# Mutating a nanobody against a Bacillota DNA-binding protein

The target was a DNA-binding protein from Bacillota.

Target sequence: MQNKLFLKTADICELLEVKQTLAYEIIGNLNKELEEQGYLTLRGKVPTKYFVKRFYGVEDTCEIPQEEGKEWFHA

Starting nanobody, numbered sequentially: EVQLVESGGGVVQPGGSLRLSCAASGFLILLYGMSWVRQAPGKGPEWVSSINPLRGRTYYADSVKGRFTISRDNSKNTLYLQMNSLRPEDTALYYCAREGPLDPRIYDKSSQGTLVTVSS

Folding the sequences together gives this model.
């Protein structure tokens, strides 16, 4: 897994247990996030490090969310 | 363009039910944490319920637990809040909000809100 620089549609299907069409849409969404941050992207591929950061690096410390500390932002 | 458009608010008697909908466009709702938040007249915002991305683990404020159910329909890209056993204190403007993709403790988009009034 960590040996791949990029994940393709088939990788997303396997990792997230989704069908090909949804996997392609997921990659598109993640690449849109990256483009908004100023990165260049490749159609049909997403950097492995971004996928891991986005979905496995999010801290899961709030299994019961705490209302205190949440803030409202606009864009 | 990222948008969240909610609907389903209205007036209901105590003990009644309503279902709120929040249609998302410009992003895949499956990939983000989503929340319902309410604001009663004269009060600050109060978190109601959240659903995590992907697996969709759900969370509820103690005040609504057992009465409200958050869910989503990925094929319609829509978030829902089923509200049962409504009480006068549930009267508020209800918003849906998207959690930040890199920081789920903040909201980076929200809807305008739909009014729910629970009165006899």
């Amino acid at each position: 897994m960590q040996n791949k620089l990029f994940l393709k549609t088939a990788d997303i299907c396997e990792l997230l247990e989704v069908k090909q069409t949804l996997a392609y849409e997921i990659i598109g969404n993640l690449n849109k996030e990256l483009e908004e941050q100023g990165y260049l992207t490749l159609r049909g591929k997403v950097p492995t490090k971004y996928f891991v950061k986005r979905f496995y690096g999010v801290e899961d410390t709030c299994e019961i969310p705490q209302e205190e500390g949440k803030e409202w932002f606009h864009a | 363009e990222v948008q969240l458009v909610e609907s389903g608010g209205g007036v209901v008697q105590p003990g009644g039910s309503l279902r709120l909908s929040c249609a998302a466009s410009g992003f895949l709702i499956l990939l983000y944490g989503m929340s319902w938040v309410r604001q009663a007249p004269g009060k600050g915002p109060e978190w109601v319920s959240s659903i995590n991305p992907l697996r969709g683990r759900t969370y509820y404020a103690d005040s609504v637990k057992g009465r409200f159910t958050i869910s989503r329909d990925n094929s319609k890209n829509t978030l829902y809040l089923q509200m049962n056993s409504l009480r006068p204190e549930d009267t508020a403007l209800y918003y849906c909000a998207r959690e930040g993709p890199l920081d789920p403790r903040i909201y980076d988009k929200s809807s305008q809100g739909t009014l729910v009034t629970v009165s006899s």

All structures and outcomes were computed rather than measured, with changes in binding inferred from how a structure prediction model rated each variant's interface.

## Trial 1: Leu54Lys

Leu54Lys ranked higher than the starting design and was carried forward. The binder's Leu54 had rested against target Phe55, whereas the lysine lay against target Trp72 in a shifted pose. Lysine's long side chain can sit comfortably along an aromatic ring, which may have helped. However, other contacts disappeared, including the salt bridge from binder Glu99 to target Lys70, so the explanation was incomplete.

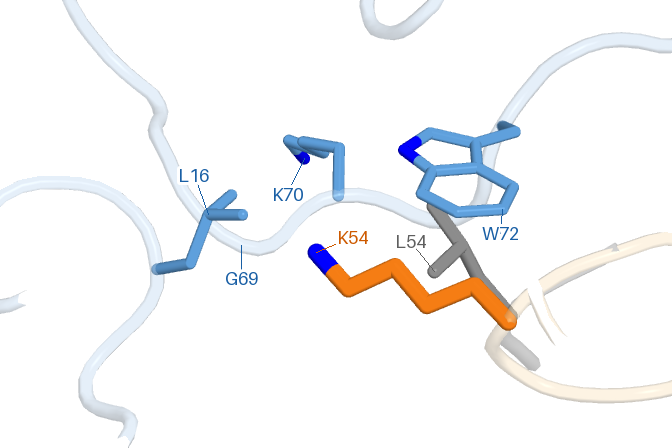
Leu54Lys is shown in the new pose, with the old side chain gray, the new one orange, and target Leu16, Gly69, Lys70 and Trp72 blue. Only one of the repeated predictions is pictured each time, with dashes for its possible hydrogen bonds; only those that persist from model to model count as bonds in the text.

## Trial 2: Ile29Val, Pro53Lys and Arg57Thr

Together, Ile29Val, Pro53Lys and Arg57Thr had a strongly negative predicted effect and were discarded. Of the replaced residues, only Pro53 had consistently touched the target, at Trp72. The variant could not be placed reliably, and no single mutation could be blamed.

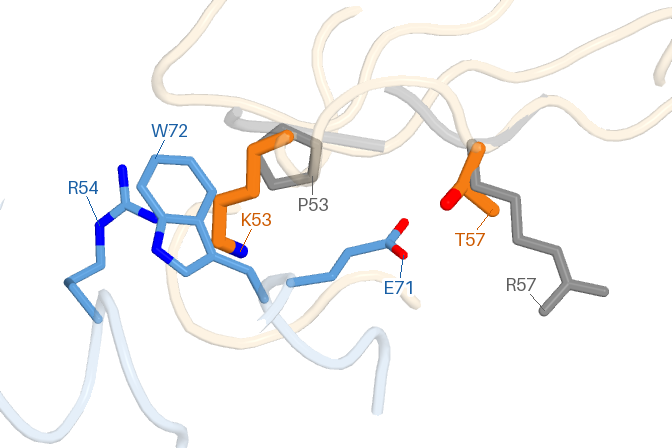
Pro53Lys and Arg57Thr are overlaid on the earlier pose beside target Arg54, Glu71 and Trp72.

## Trial 3: Arg57Tyr

The predicted effect of Arg57Tyr was positive, and it joined Lys54 in the best design so far. The pose moved, but neither arginine nor tyrosine made a lasting contact with the target, leaving the gain unexplained.

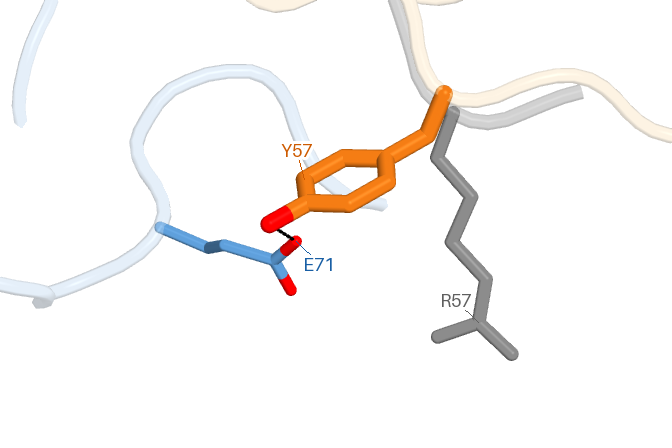
Arg57Tyr is shown with target Glu71.

## Trial 4: Leu31Ile, Pro53Lys and Lys54Leu

Combining Leu31Ile, Pro53Lys and Lys54Leu gave a higher-ranking design, and all three were kept alongside Tyr57. Like the leucine before it, binder Ile31 packed against target Ile26 and Asn29 and made a backbone hydrogen bond to target Arg54, but it also reached target Phe55. Binder Lys53, replacing a proline that by then had no stable partner, leaned on the same Phe55 and formed a salt bridge with target Asp60, despite the nearby positive charge of target Arg54. Restoring Leu54 traded target Trp72 for Leu16 and Phe55.

In the altered pose, binder Asn52 hydrogen-bonded to target Asp60 and binder Trp47 met target Gln66, while binder Tyr32 lost its packing against target Glu33. Covering a hydrophobic patch while pairing a neighbouring charge was a plausible source of the gain, though this trial alone could not divide the credit.

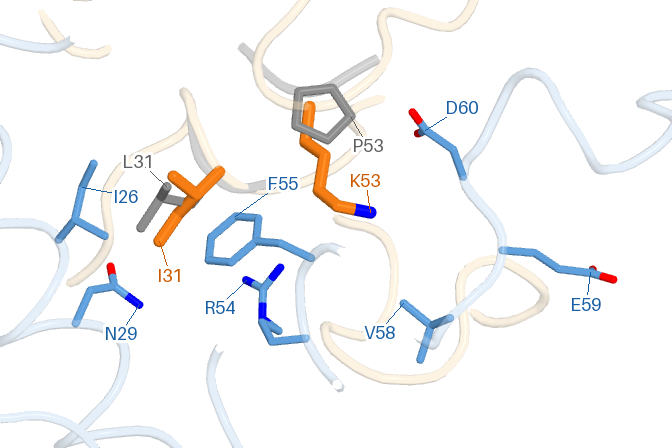
Leu31Ile and Pro53Lys appear in the new pose among target residues including Ile26, Arg54, Phe55 and Asp60.

## Trial 5: Tyr32Trp, Lys53Leu and Arg105Glu

The variant carrying Tyr32Trp, Lys53Leu and Arg105Glu ranked far lower and was dropped. Binder Tyr32 had hydrogen-bonded to target Asn29 and Glu33, Lys53 had paired with target Asp60, and Arg105 had touched target Ile64 and bonded backbone to backbone with target Glu71. Removing a hydroxyl, removing a charge or reversing one could each have hurt, but there was no trustworthy pose to inspect.

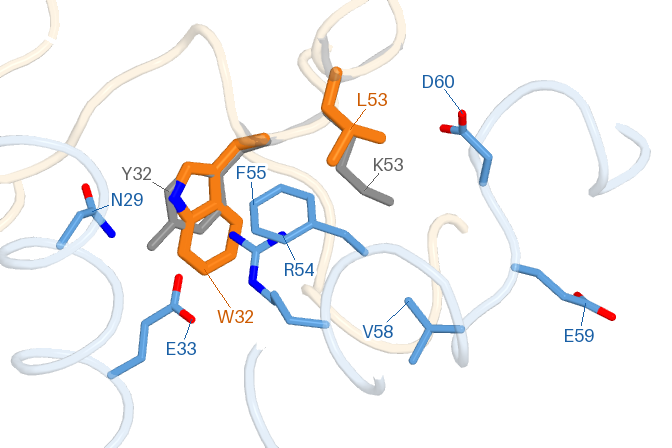
Lys53Leu and Tyr32Trp are overlaid on the earlier pose near target Asn29, Glu33, Phe55 and Asp60.

## Trial 6: Ile31His

Ile31His had a large negative predicted effect, so isoleucine stayed. It had nestled against target Ile26, Asn29 and Phe55, a largely hydrophobic surface that probably suited histidine's flat, polar ring poorly. The variant's own placement was too uncertain to confirm this.

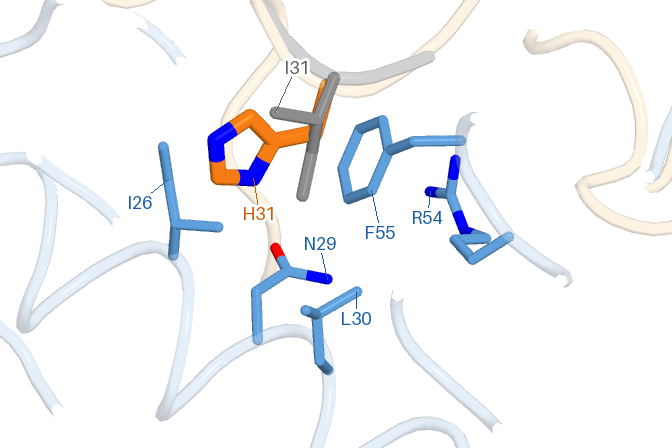
Ile31His is overlaid on the earlier pose with target Ile26, Asn29, Leu30, Arg54 and Phe55.

## Trial 7: Gly33His

With Gly33His, the binder ranked lower, and glycine was retained. Gly33 had only grazed target Thr61, and histidine found no steady partner. Binder Asn52 lost its hold on target Asp60, while binder Trp47 moved from target Gln66 to Glu67. The added bulk may have disturbed its neighbours without contributing anything itself.

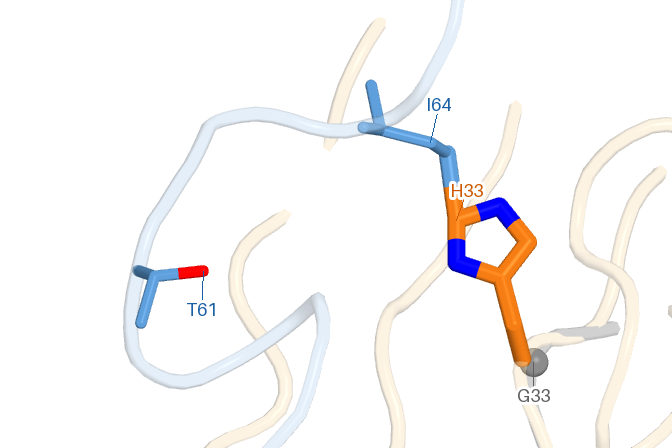
Gly33His is shown with target Thr61 and Ile64.

## Trial 8: Ile31Leu

The reversion Ile31Leu ranked far lower than the best design so far and was rejected. Leucine kept the same target partners, but the pose shifted. Binder Leu30 left target Leu22, binder Trp47 left target Gln66, and binder Asn52 lost its hydrogen bond to target Asp60, although binder Tyr32 regained packing against target Glu33. Isoleucine branches closer to the backbone than its isomer leucine, so shape here seemed to influence how the whole binder sat.

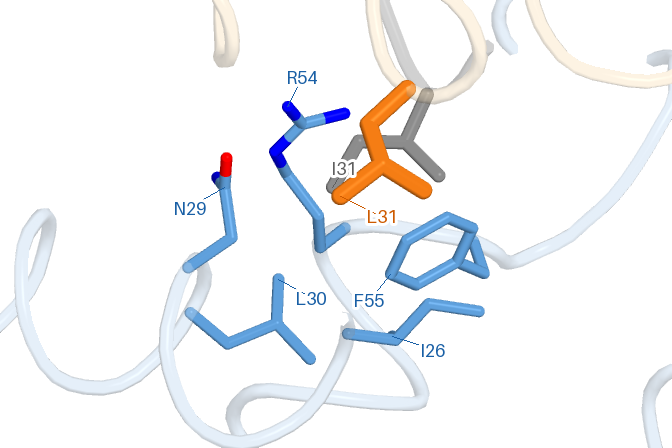
Ile31Leu is shown among target Ile26, Asn29, Leu30, Arg54 and Phe55.

## Trial 9: Lys53Pro, Tyr57Thr and Ile106Val

The joint predicted effect of Lys53Pro, Tyr57Thr and Ile106Val was negative, and none was kept. Proline gave up lysine's contacts with target Phe55 and Asp60, and position 57 still had no regular partner. Val106 merely brushed target Glu71 and Phe73, whereas isoleucine had packed against Glu71. The pose changed, and binder Asn52 also let go of target Asp60. Position 53 was a reasonable suspect, but it was not isolated here.

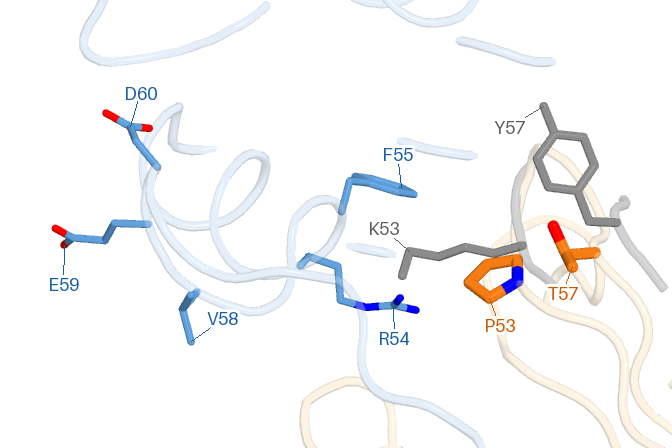
Lys53Pro and Tyr57Thr are shown with target Arg54, Phe55, Val58, Glu59 and Asp60.

## Trial 10: Pro101Asp

Pro101Asp ranked far lower and was set aside. Binder Pro101 had lain against target Glu33 and Arg54, and no dependable pose emerged for the variant. Aspartate might seem a natural partner for the arginine, but it could also have repelled the glutamate and loosened a loop that proline had stiffened.

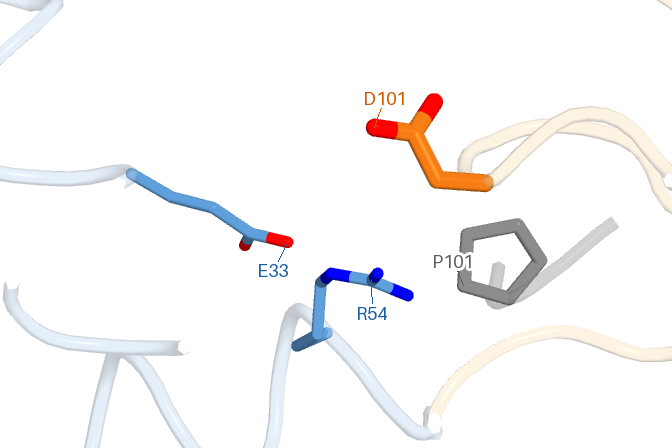
Pro101Asp is shown beside target Glu33 and Arg54.

## Trial 11: Gly26Asp

Gly26Asp left the ranking essentially unchanged and was not adopted. Both residues only skimmed target Lys32, and no salt bridge formed: nearby opposite charges do not necessarily pair. Binder Tyr32 picked up packing against target Glu33 without evident benefit.

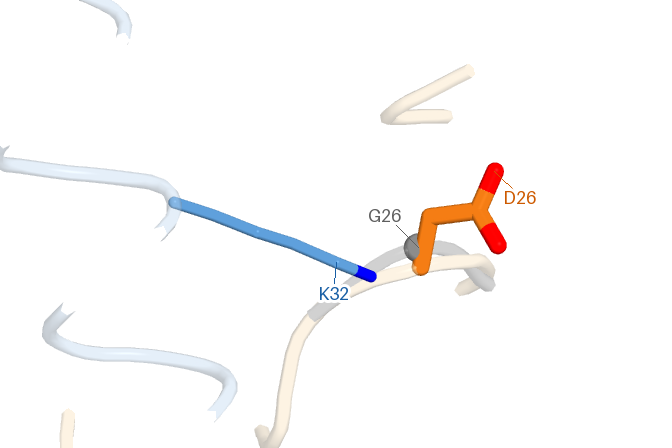
Gly26Asp is shown with target Lys32.

## Trial 12: Leu54Met

The predicted effect of Leu54Met was neutral, so leucine remained. Methionine covered the same target residues, Leu16 and Phe55, and binder Tyr32 again settled against target Glu33. The patch apparently accepted either of these similarly sized hydrophobic side chains.

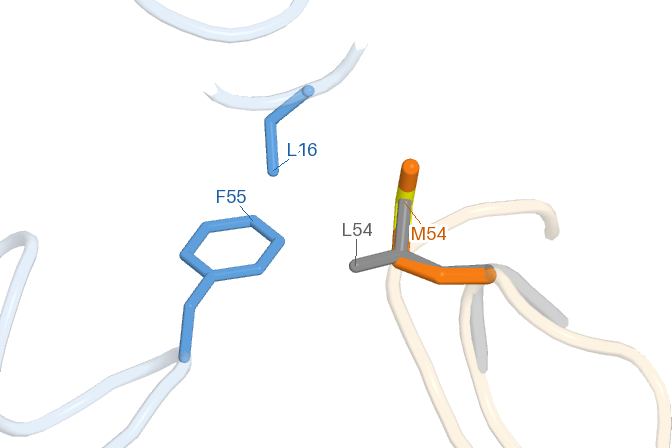
Leu54Met is shown beside target Leu16 and Phe55.

## Trial 13: Asn52Asp

Asn52Asp ranked lower and was not kept. Asparagine's amide can donate a hydrogen bond to target Asp60, whereas aspartate would be expected to repel it. Consistent with that, binder Asp52 lost steady contact and the pose shifted. Binder Lys53 gained a hydrogen bond to the backbone of target Arg54, but binder Trp47, Tyr59 and Ala97 parted from target Gln66, Cys62 and Trp72, respectively.

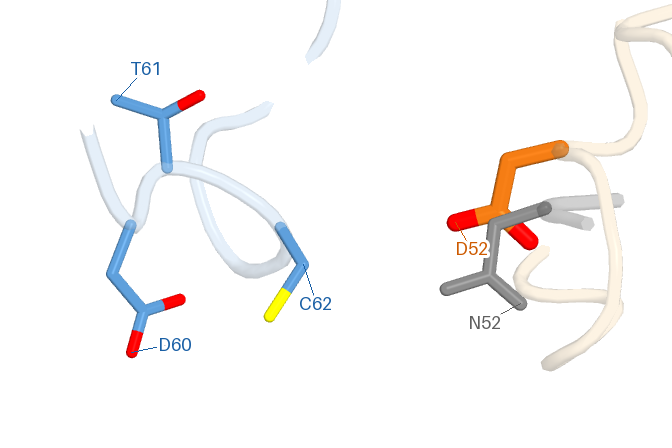
Asn52Asp is shown with target Asp60, Thr61 and Cys62.

## Trial 14: Tyr59Ile, Arg105Tyr and Tyr107Asn

Tyr59Ile, Arg105Tyr and Tyr107Asn together had a negative predicted effect and were discarded. Binder Ile59 kept target Cys62 but lost Thr61. Binder Tyr105 touched target Ile64 and Lys70, while Asn107 kept target Trp72 but lost Lys70. Positions 105 and 107 both lost their backbone hydrogen bonds to target Glu71.

As the pose moved, binder Tyr95 and Ala97 left target Trp72, and the salt bridge from binder Glu99 to target Lys70 broke. Side-chain changes can displace backbones too, though which mutation did so here was unclear.

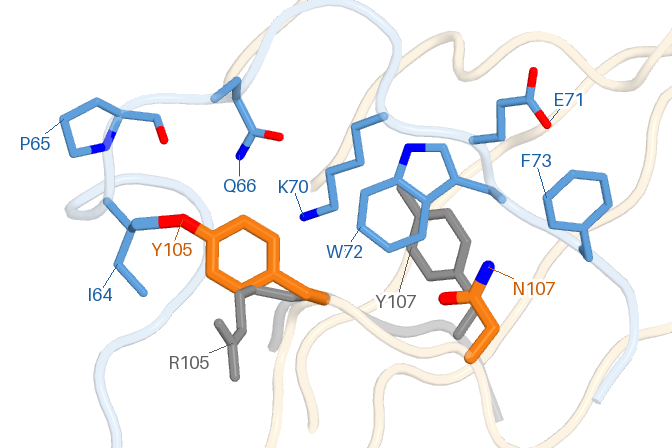
Arg105Tyr and Tyr107Asn appear among target residues including Ile64, Lys70, Glu71 and Trp72.

## Trial 15: Ile106His

Ile106His ranked about level with the best design so far, which was retained. Histidine preserved the packing against target Glu71, added a hydrogen bond to it and reached target Phe73. Losses elsewhere may have cancelled these gains: binder Tyr107 lost its backbone bond to target Glu71, and binder Trp47 and Tyr59 separated from target Gln66 and Cys62.

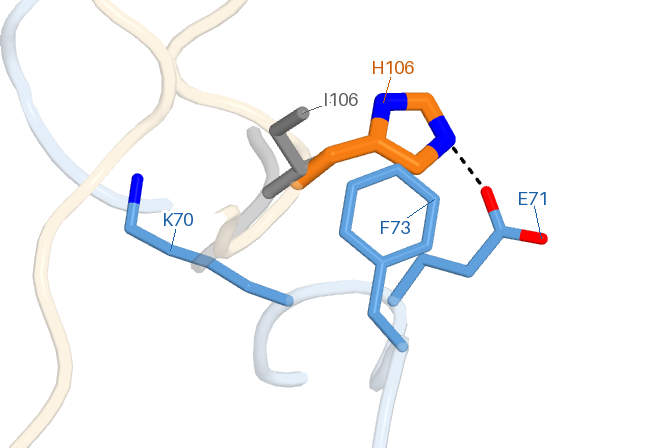
Ile106His is shown with target Lys70, Glu71 and Phe73.

## Trial 16: Lys53Pro

On its own, Lys53Pro had a negative predicted effect, and lysine stayed. The salt bridge to target Asp60 and the packing against target Phe55 vanished, as did binder Asn52's contacts with Asp60 and binder Trp47's with target Gln66. This supported a contribution from Lys53 in this background, although lysine had not been enough alongside the other residues of trial 2.

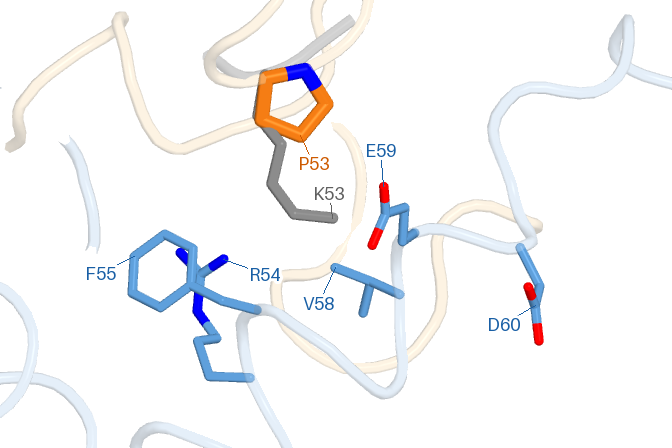
Lys53Pro is shown with target Arg54, Phe55, Val58, Glu59 and Asp60.

## Trial 17: Gly33Glu

Gly33Glu ranked far lower and was rejected. Glycine's faint contact with target Thr61 gave way to no stable contact at all, and the pose shifted. Binder Tyr32 gained packing against the target's Glu33, but binder Asn52 and Trp47 lost target Asp60 and Gln66. Histidine had caused the same losses, suggesting that there was little room for a large side chain here.

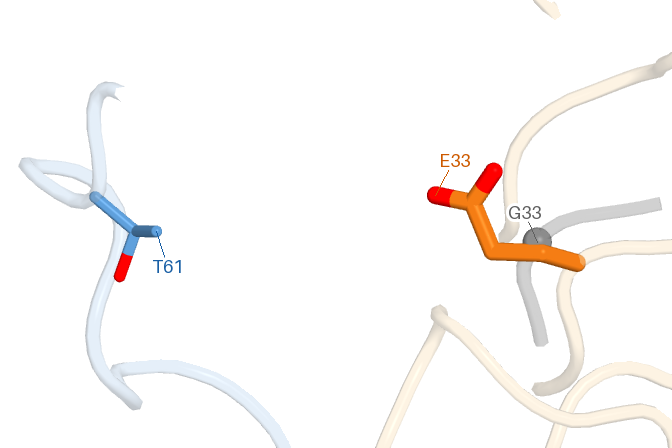
Gly33Glu is shown with target Thr61.

## The final design: Leu31Ile, Pro53Lys and Arg57Tyr

The best design overall came from trial 4, with position 54 back at its original leucine. It ranked far higher than the start, and its interface was predicted with moderate confidence.

Final sequence: EVQLVESGGGVVQPGGSLRLSCAASGFLILIYGMSWVRQAPGKGPEWVSSINKLRGYTYYADSVKGRFTISRDNSKNTLYLQMNSLRPEDTALYYCAREGPLDPRIYDKSSQGTLVTVSS

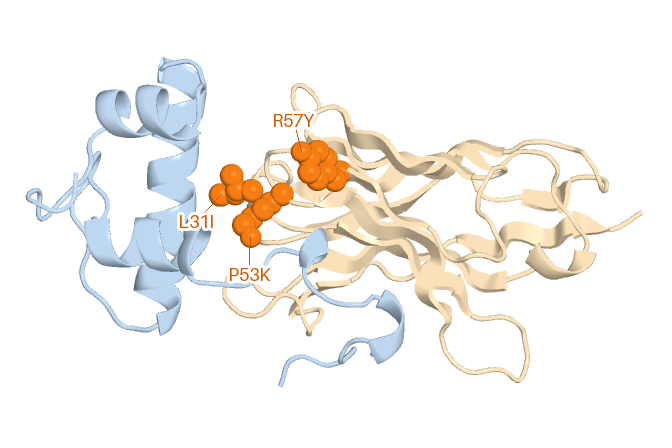
The final complex is shown with the target pale blue, the binder pale orange, and the side chains from Leu31Ile, Pro53Lys and Arg57Tyr as orange spheres.

## What this target wants from a binder

The predictions favored hydrophobic cover for target Leu16, Ile26 and Phe55, with isoleucine specifically at binder position 31 and either leucine or methionine at 54 in the final background. Facing target Asp60, they favored a neutral hydrogen-bond donor, Asn52, beside a positive charge, Lys53. Tyrosine was preferred to arginine at 57 for reasons the contacts did not reveal.

The modelled interface also rested on binder Tyr32 bonding to target Asn29 and Glu33, binder Pro101 lying against target Glu33 and Arg54, and binder Glu99 pairing with target Lys70. Binder Arg105 and Tyr107 held the backbone of target Glu71, with the tyrosine also against target Trp72. Of these residues, only Pro101 was tested alone.

The predictions disfavored aspartate at binder positions 52 and 101, leucine or histidine at 31, proline at 53, and bulky replacements for Gly33. Aspartate at 26 and histidine at 106 were tolerated but brought no predicted gain.